# Substitutions in a minibinder against EPAC-1

The target was Rap guanine nucleotide exchange factor 1 (epac-1) from *Caenorhabditis elegans*.

Target sequence: CGYSVMAGKAEKILEYVLETRIDALGDDISELDVFVEDFILTHDAFMPDNTVCNFLKSYYFRTPYRATRDSITDSCTEEVRCKRRVVQFVYVWCSLLRVNFFLNPVTNSFVEELFCHVIDDRKRLGGMEDILTRIGSIR

Starting minibinder: DPELWELSKLSRKASQYLGEGQHDRALDVLEKALSIDPDDPSVWSFMGSVYRRMGDLEKAAEHFERAVELAPDDELYLKFLARVYEELGRKEEAEKLYRRARELK

This is the structural model for those sequences.
Amino acid sequence: CGYSVMAGKAEKILEYVLETRIDALGDDISELDVFVEDFILTHDAFMPDNTVCNFLKSYYFRTPYRATRDSITDSCTEEVRCKRRVVQFVYVWCSLLRVNFFLNPVTNSFVEELFCHVIDDRKRLGGMEDILTRIGSIR
Amino acid sequence: DPELWELSKLSRKASQYLGEGQHDRALDVLEKALSIDPDDPSVWSFMGSVYRRMGDLEKAAEHFERAVELAPDDELYLKFLARVYEELGRKEEAEKLYRRARELK
């Protein structure tokens, strides 16, 4: 087995999930990933929903910077990637929990908030159409 | 709907037990959920996931099969069953289910 499970803070585990297990460029492999499933089914024991949502919001708004030859285009691509990771994670989260996701007012209101952020970001960022489609399918 | 809220409460308790490594307690709570709604495919799927974590792949398959029976066009349940069939060495059956799941997209 070639995987590494991070011990320690719940936020580092979620960051690992977002960066290594969710980063599926347009495919659904992340829905089958046992690490993602395990996190979603067990996080209540160590990371409350509001803490998860707060971290996801913080990650969603990351603006990674690269001082490279085409840094503006690269920066926008990396920014959109962070947003895509968050929306995909929420999609998997909702897909696993079904009605329980929406009965929980914390996660339900987070989806509404996230949808608004995607709408706003679409005004200034290209490449948001797949993200908008995905978050709209959750609603 | 009081039934949905009770099912939701039981599911959260199961998640808590599962996160604490208390698989038998998680299963006990999920069985209570099935006594309320035996046709809820998400509860069957959750029990399948618990059995898979315990290493009981035969029971995992049984519970995922019930979820697929109750929701035969659910892409995720098909993929979960396929994954367990792969783990059991039943690759042809797994591929069949993966193909069905792809066709639902």

All structures, and the effect of every sequence change, were inferred from computational predictions rather than measured.

## Trial 1: serine 49 to tyrosine

For predicted binding, changing serine 49 to tyrosine in the binder's third helix was harmful. The serine had hydrogen-bonded to target Glu37, whereas the tyrosine bonded to Asp38 and rested against Leu41. Binder Arg52 and Arg53 lost their salt bridges to this acidic patch, which may have outweighed the new contacts. The starting design remained the reference, the best design so far.

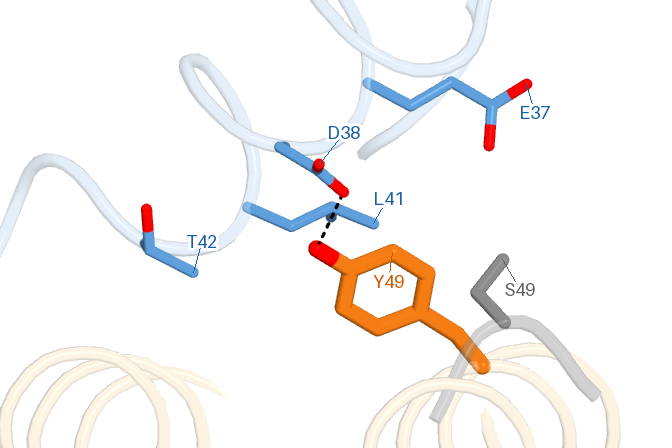
Serine 49 to tyrosine, with the old side chain gray, the new one orange, and target Glu37, Asp38, Leu41 and Thr42 blue. In every panel, a dashed line is a polar contact in that particular model; only those that persist from model to model count as bonds in the text.

## Trial 2: serine 11 to tryptophan, serine 15 to arginine, aspartate 40 to tyrosine

Together, these substitutions were detrimental to modelled binding. In the binder's first helix, Trp11 traded a hydrogen bond with target Asn100 for packing, and Arg15 extended the serine's reach from target Leu41 to Ile40, His43 and Leu97. Tyr40, in a binder loop, met target Val99. However, salt bridges from binder Arg12 to target Asp44 and Asp49 disappeared. No single substitution could be blamed, and none was kept.

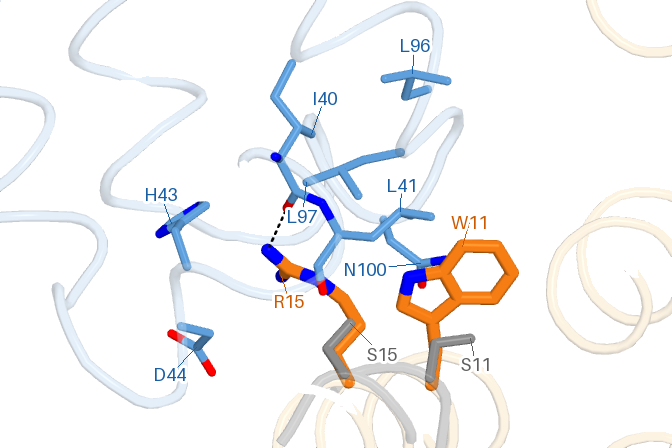
Serine 15 to arginine and serine 11 to tryptophan, near target Ile40, Leu41, His43, Leu97 and Asn100.

## Trial 3: phenylalanine 46 to tyrosine, serine 49 to glutamate

The computed consequence of this pair was greatly weakened binding. In the reference, binder Phe46 lay against target Leu41 and Ser49 bonded to target Glu37. The variant could not be placed reliably, so its contacts were unknown. A hydroxyl added at a hydrophobic contact, or a negative charge beside the target's acids, could have been responsible. Both were discarded.

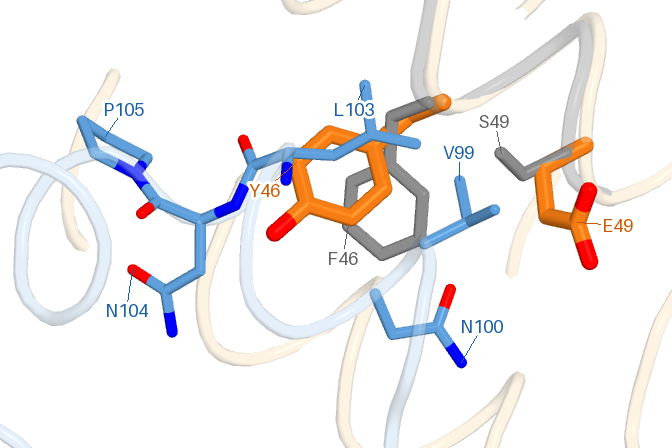
Phenylalanine 46 to tyrosine and serine 49 to glutamate, with the old binder laid onto the new pose and target Val99, Asn100 and Leu103 drawn.

## Trial 4: serine 15 to arginine

According to the model, serine 15 to arginine alone likely enhanced binding. The serine had hydrogen-bonded to the backbone of target Leu41, while the arginine packed against both Leu41 and Leu97. Arginine carries its charge on a long hydrocarbon stem, which plausibly covered these leucines better. This design became the reference.

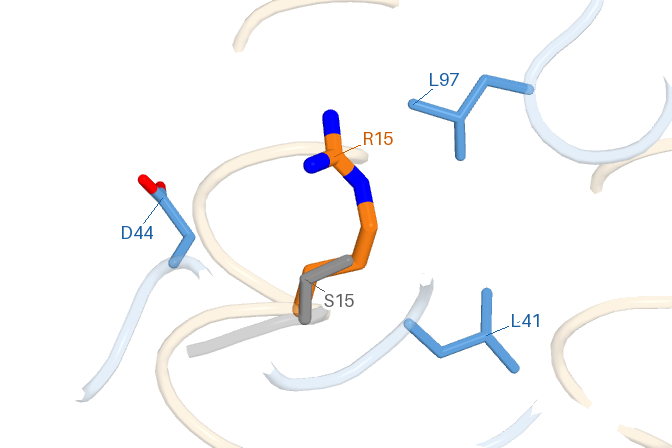
Serine 15 to arginine, beside target Leu41, Asp44 and Leu97.

## Trial 5: serine 8 to phenylalanine, serine 11 to tryptophan

These first-helix substitutions were very harmful to predicted binding. Binder Ser8 had only grazed target Asn100 and Leu103, whereas Phe8 pressed against both and Asn104. Trp11 again replaced a hydrogen bond to target Asn100 with packing, and binder Arg15 exchanged its packing on target Leu41 for hydrogen bonds. The contacts did not explain so large a drop. The reference stayed.

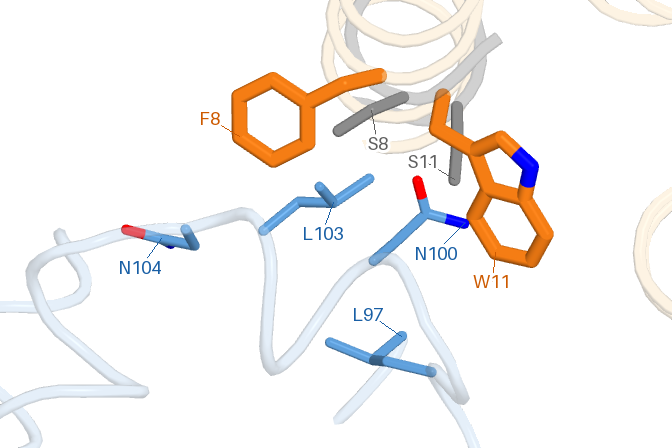
Serine 8 to phenylalanine and serine 11 to tryptophan, with target Leu97, Asn100, Leu103 and Asn104.

## Trial 6: arginine 52 to histidine

For modelled binding, arginine 52 to histidine was severely detrimental. From the binder's third helix, the arginine had leaned on target Val34 and formed a salt bridge with Asp38. Histidine is shorter and mostly uncharged, so it probably could not do the same, though the variant's placement was too uncertain to tell. Arginine was retained.

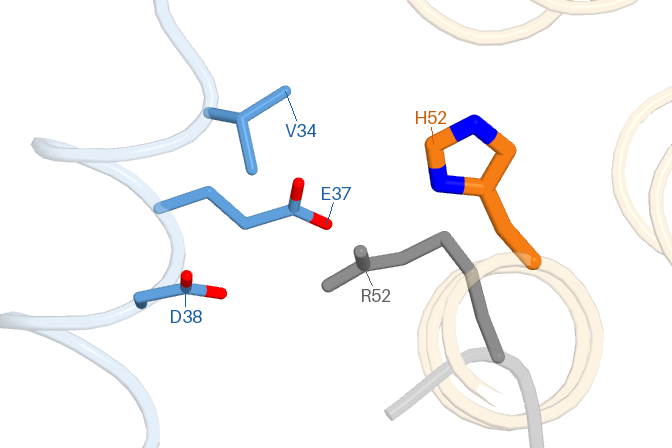
Arginine 52 to histidine, with target Val34, Glu37 and Asp38.

## Trial 7: serine 11 to tryptophan, serine 49 to tyrosine

The predicted result of this pair was roughly preserved binding. The binder's serines had hydrogen-bonded to target Asn100 and Glu37, and the rings packed against those residues instead. Tyr49 also touched target Leu41 and bonded to Asp38, while binder Lys105 lost its salt bridge to target Asp28. Gains and losses may have cancelled, and the reference was unchanged.

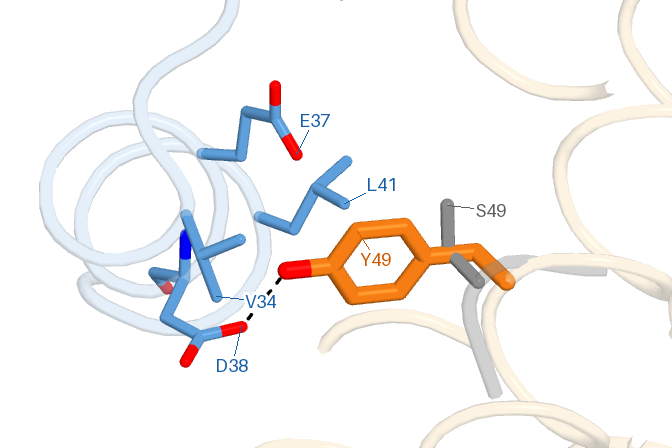
Serine 49 to tyrosine, among target Val34, Glu37, Asp38 and Leu41.

## Trial 8: serine 11 to tryptophan, serine 42 to tyrosine, serine 49 to tyrosine

By the model's account, this combination likely enhanced binding. It differed from the previous trial only at binder position 42, in the third helix, so that tyrosine earned the credit in this setting. Ser42 had made no lasting contact. Tyr42 packed against target Leu97 and Arg98 and hydrogen-bonded to the backbone of Leu96, apparently spanning a gap that serine could not. All three substitutions entered the reference.

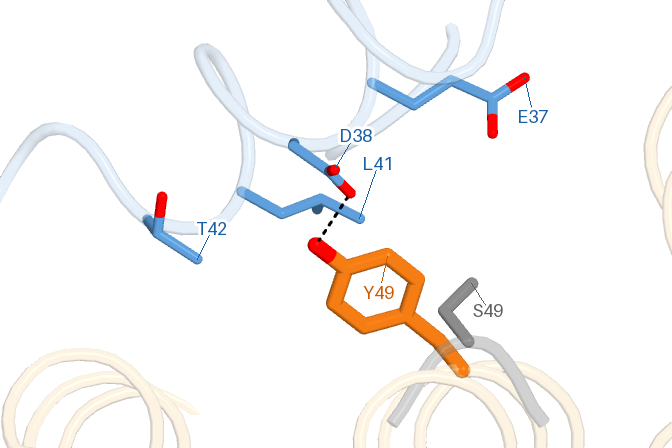
Serine 49 to tyrosine, with target Glu37, Asp38, Leu41 and Thr42.

## Trial 9: tryptophan 11 to methionine, glutamine 16 to tyrosine, aspartate 74 to glutamine

This set was harmful to computed binding. Binder Trp11 had covered target Leu97 and Asn100, but methionine only brushed Asn100. In a binder loop, neutral Gln74 gave up the aspartate's salt bridge to target Arg98. Tyr16 gained packing on target Asp44 and Ala45, seemingly too little to compensate. The set was dropped.

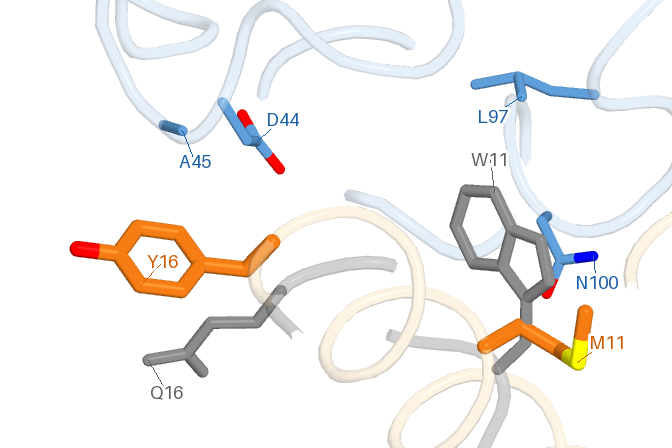
Tryptophan 11 to methionine and glutamine 16 to tyrosine, with target Asp44, Ala45, Leu97 and Asn100.

## Trial 10: serine 8 to phenylalanine, histidine 23 to proline, serine 45 to tryptophan

For predicted binding, these substitutions were about neutral. Binder Phe8 swapped a hydrogen bond to target Asn100 for packing on Asn100, Leu103 and Asn104. Trp45 reached target Leu41 where serine had made no steady contact, and position 23, in the binder's second helix, stayed out of the interface. Binder Leu76 lost contact with target Ile29 and Ser95, perhaps offsetting the gains. The reference held.

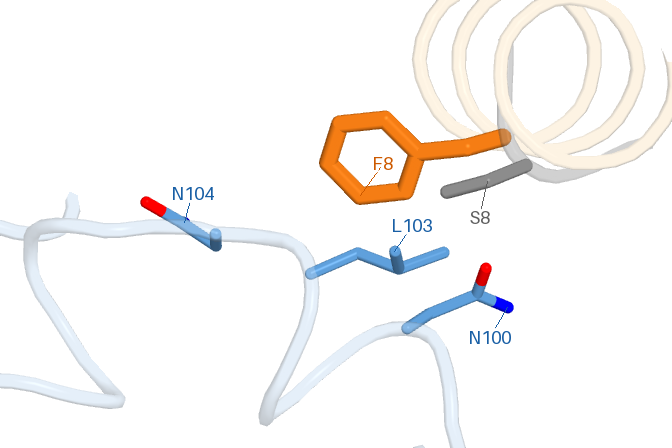
Serine 8 to phenylalanine, beside target Asn100, Leu103 and Asn104.

## Trial 11: serine 8 to phenylalanine, histidine 23 to proline, aspartate 40 to tyrosine, serine 45 to tryptophan

The modelled consequence was slightly strengthened binding. Binder Phe8 and Trp45 packed as in the previous trial, and Pro23 again made no stable contact. The only addition, Tyr40, just skimmed target Val99 from a previously unengaged loop position, so its contacts hardly explained the small gain. All four substitutions were carried into the reference.

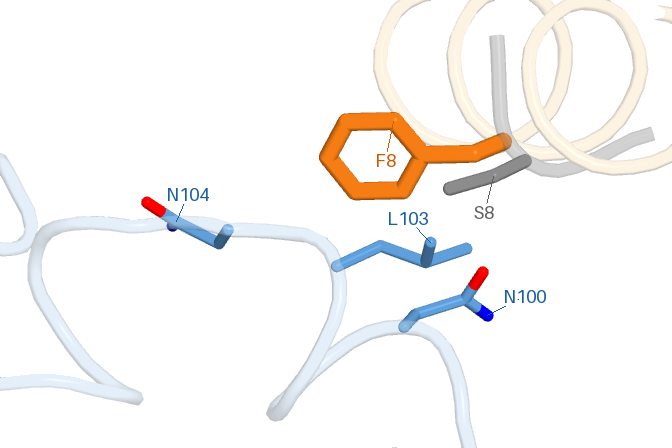
Serine 8 to phenylalanine, with target Asn100, Leu103 and Asn104.

## Trial 12: glutamate 75 to methionine

Judging by the prediction, glutamate 75 to methionine likely had little effect on binding. Both side chains, on the binder's fifth helix, only grazed target Ser30, suggesting a peripheral position. The substitution was not kept.

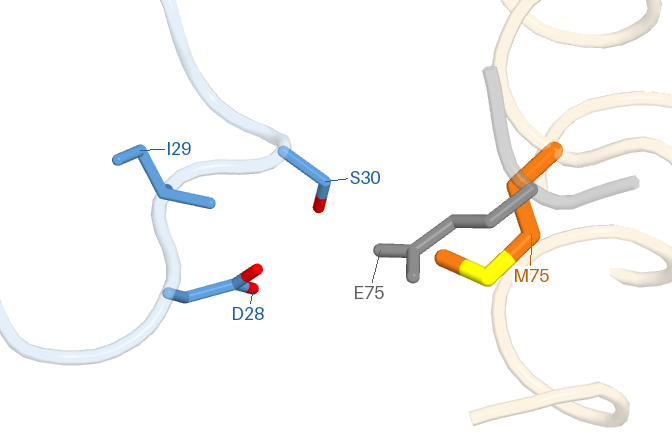
Glutamate 75 to methionine, near target Asp28, Ile29 and Ser30.

## Trial 13: proline 41 to alanine, valine 43 to isoleucine, methionine 54 to lysine

These changes to the binder's third helix were inconsequential for computed binding. None of the positions steadily touched the target before or after, which probably explained the result. The reference stood.

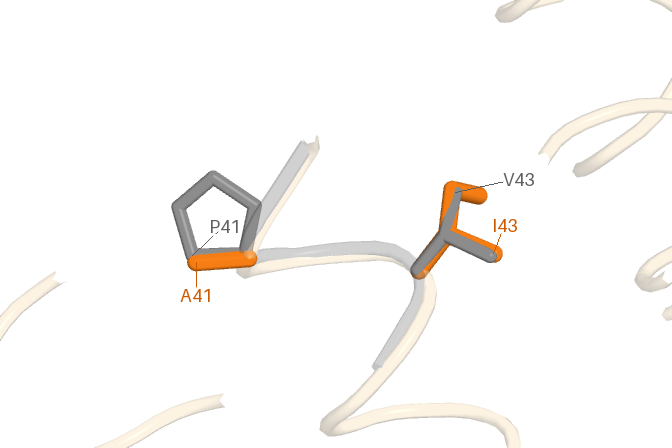
Proline 41 to alanine and valine 43 to isoleucine, with no target residue close enough to draw.

## Trial 14: glutamate 20 to valine

For expected binding, glutamate 20 to valine was essentially neutral. Either side chain at this first-helix position scarcely reached target Ala45, so there seemed little to gain or lose. Glutamate stayed.

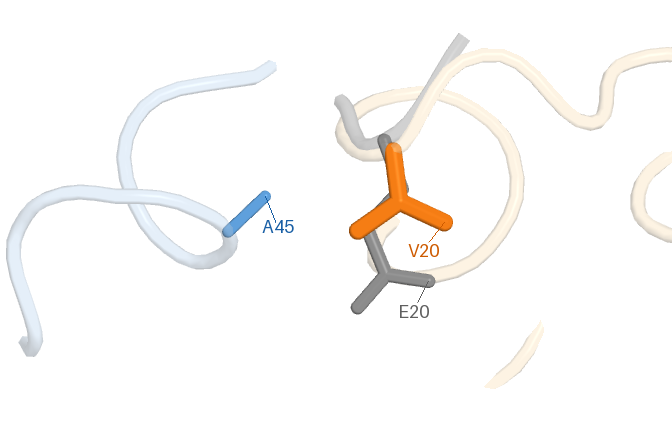
Glutamate 20 to valine, near target Ala45.

## The resulting design

The best design came from trial 11, with a confidently modelled interface and far better predicted binding than the start. It carried Phe8, Trp11, Arg15, Pro23, Tyr40, Tyr42, Trp45 and Tyr49.

Final sequence: DPELWELFKLWRKARQYLGEGQPDRALDVLEKALSIDPDYPYVWWFMGYVYRRMGDLEKAAEHFERAVELAPDDELYLKFLARVYEELGRKEEAEKLYRRARELK

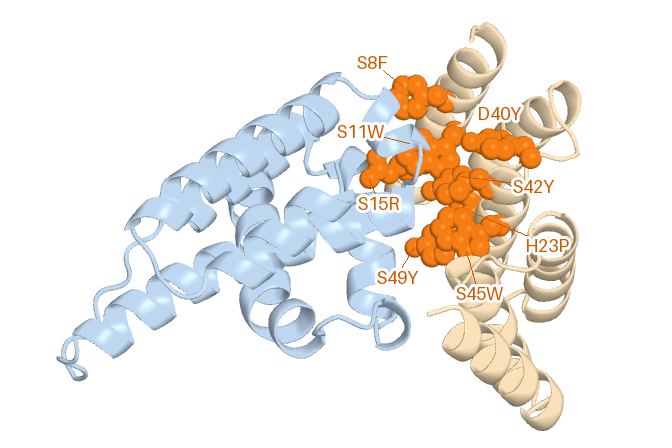
The whole final complex, with the target pale blue, the binder pale orange and side chains that differ from the start as orange spheres.

## What this target wants from a binder

The predictions favored long side chains that could both pack and hydrogen-bond around target Leu41, Leu96 and Leu97, most clearly arginine at binder position 15 and tyrosine at 42. Binder aromatics at 45, 46 and 49 surrounded target Leu41, and those at 8 and 11 covered target Asn100. Bulk was not reliably helpful, though: Tyr49 alone and the Phe8 and Trp11 pair both lowered predicted binding in earlier backgrounds.

Around this patch, the favored design paired opposite charges: binder Arg53 with target Asp38, Lys79 and Arg83 with target Glu37, Lys105 with target Asp28, and Asp74 with target Arg98. The predictions argued against histidine in place of binder Arg52, although that arginine was not among the final contacts. They also disfavored combining Tyr46 with Glu49 near the target's acids, and the set that removed both Trp11 and Asp74. Substitutions at peripheral binder positions 20, 41, 43, 54 and 75 made little predicted difference.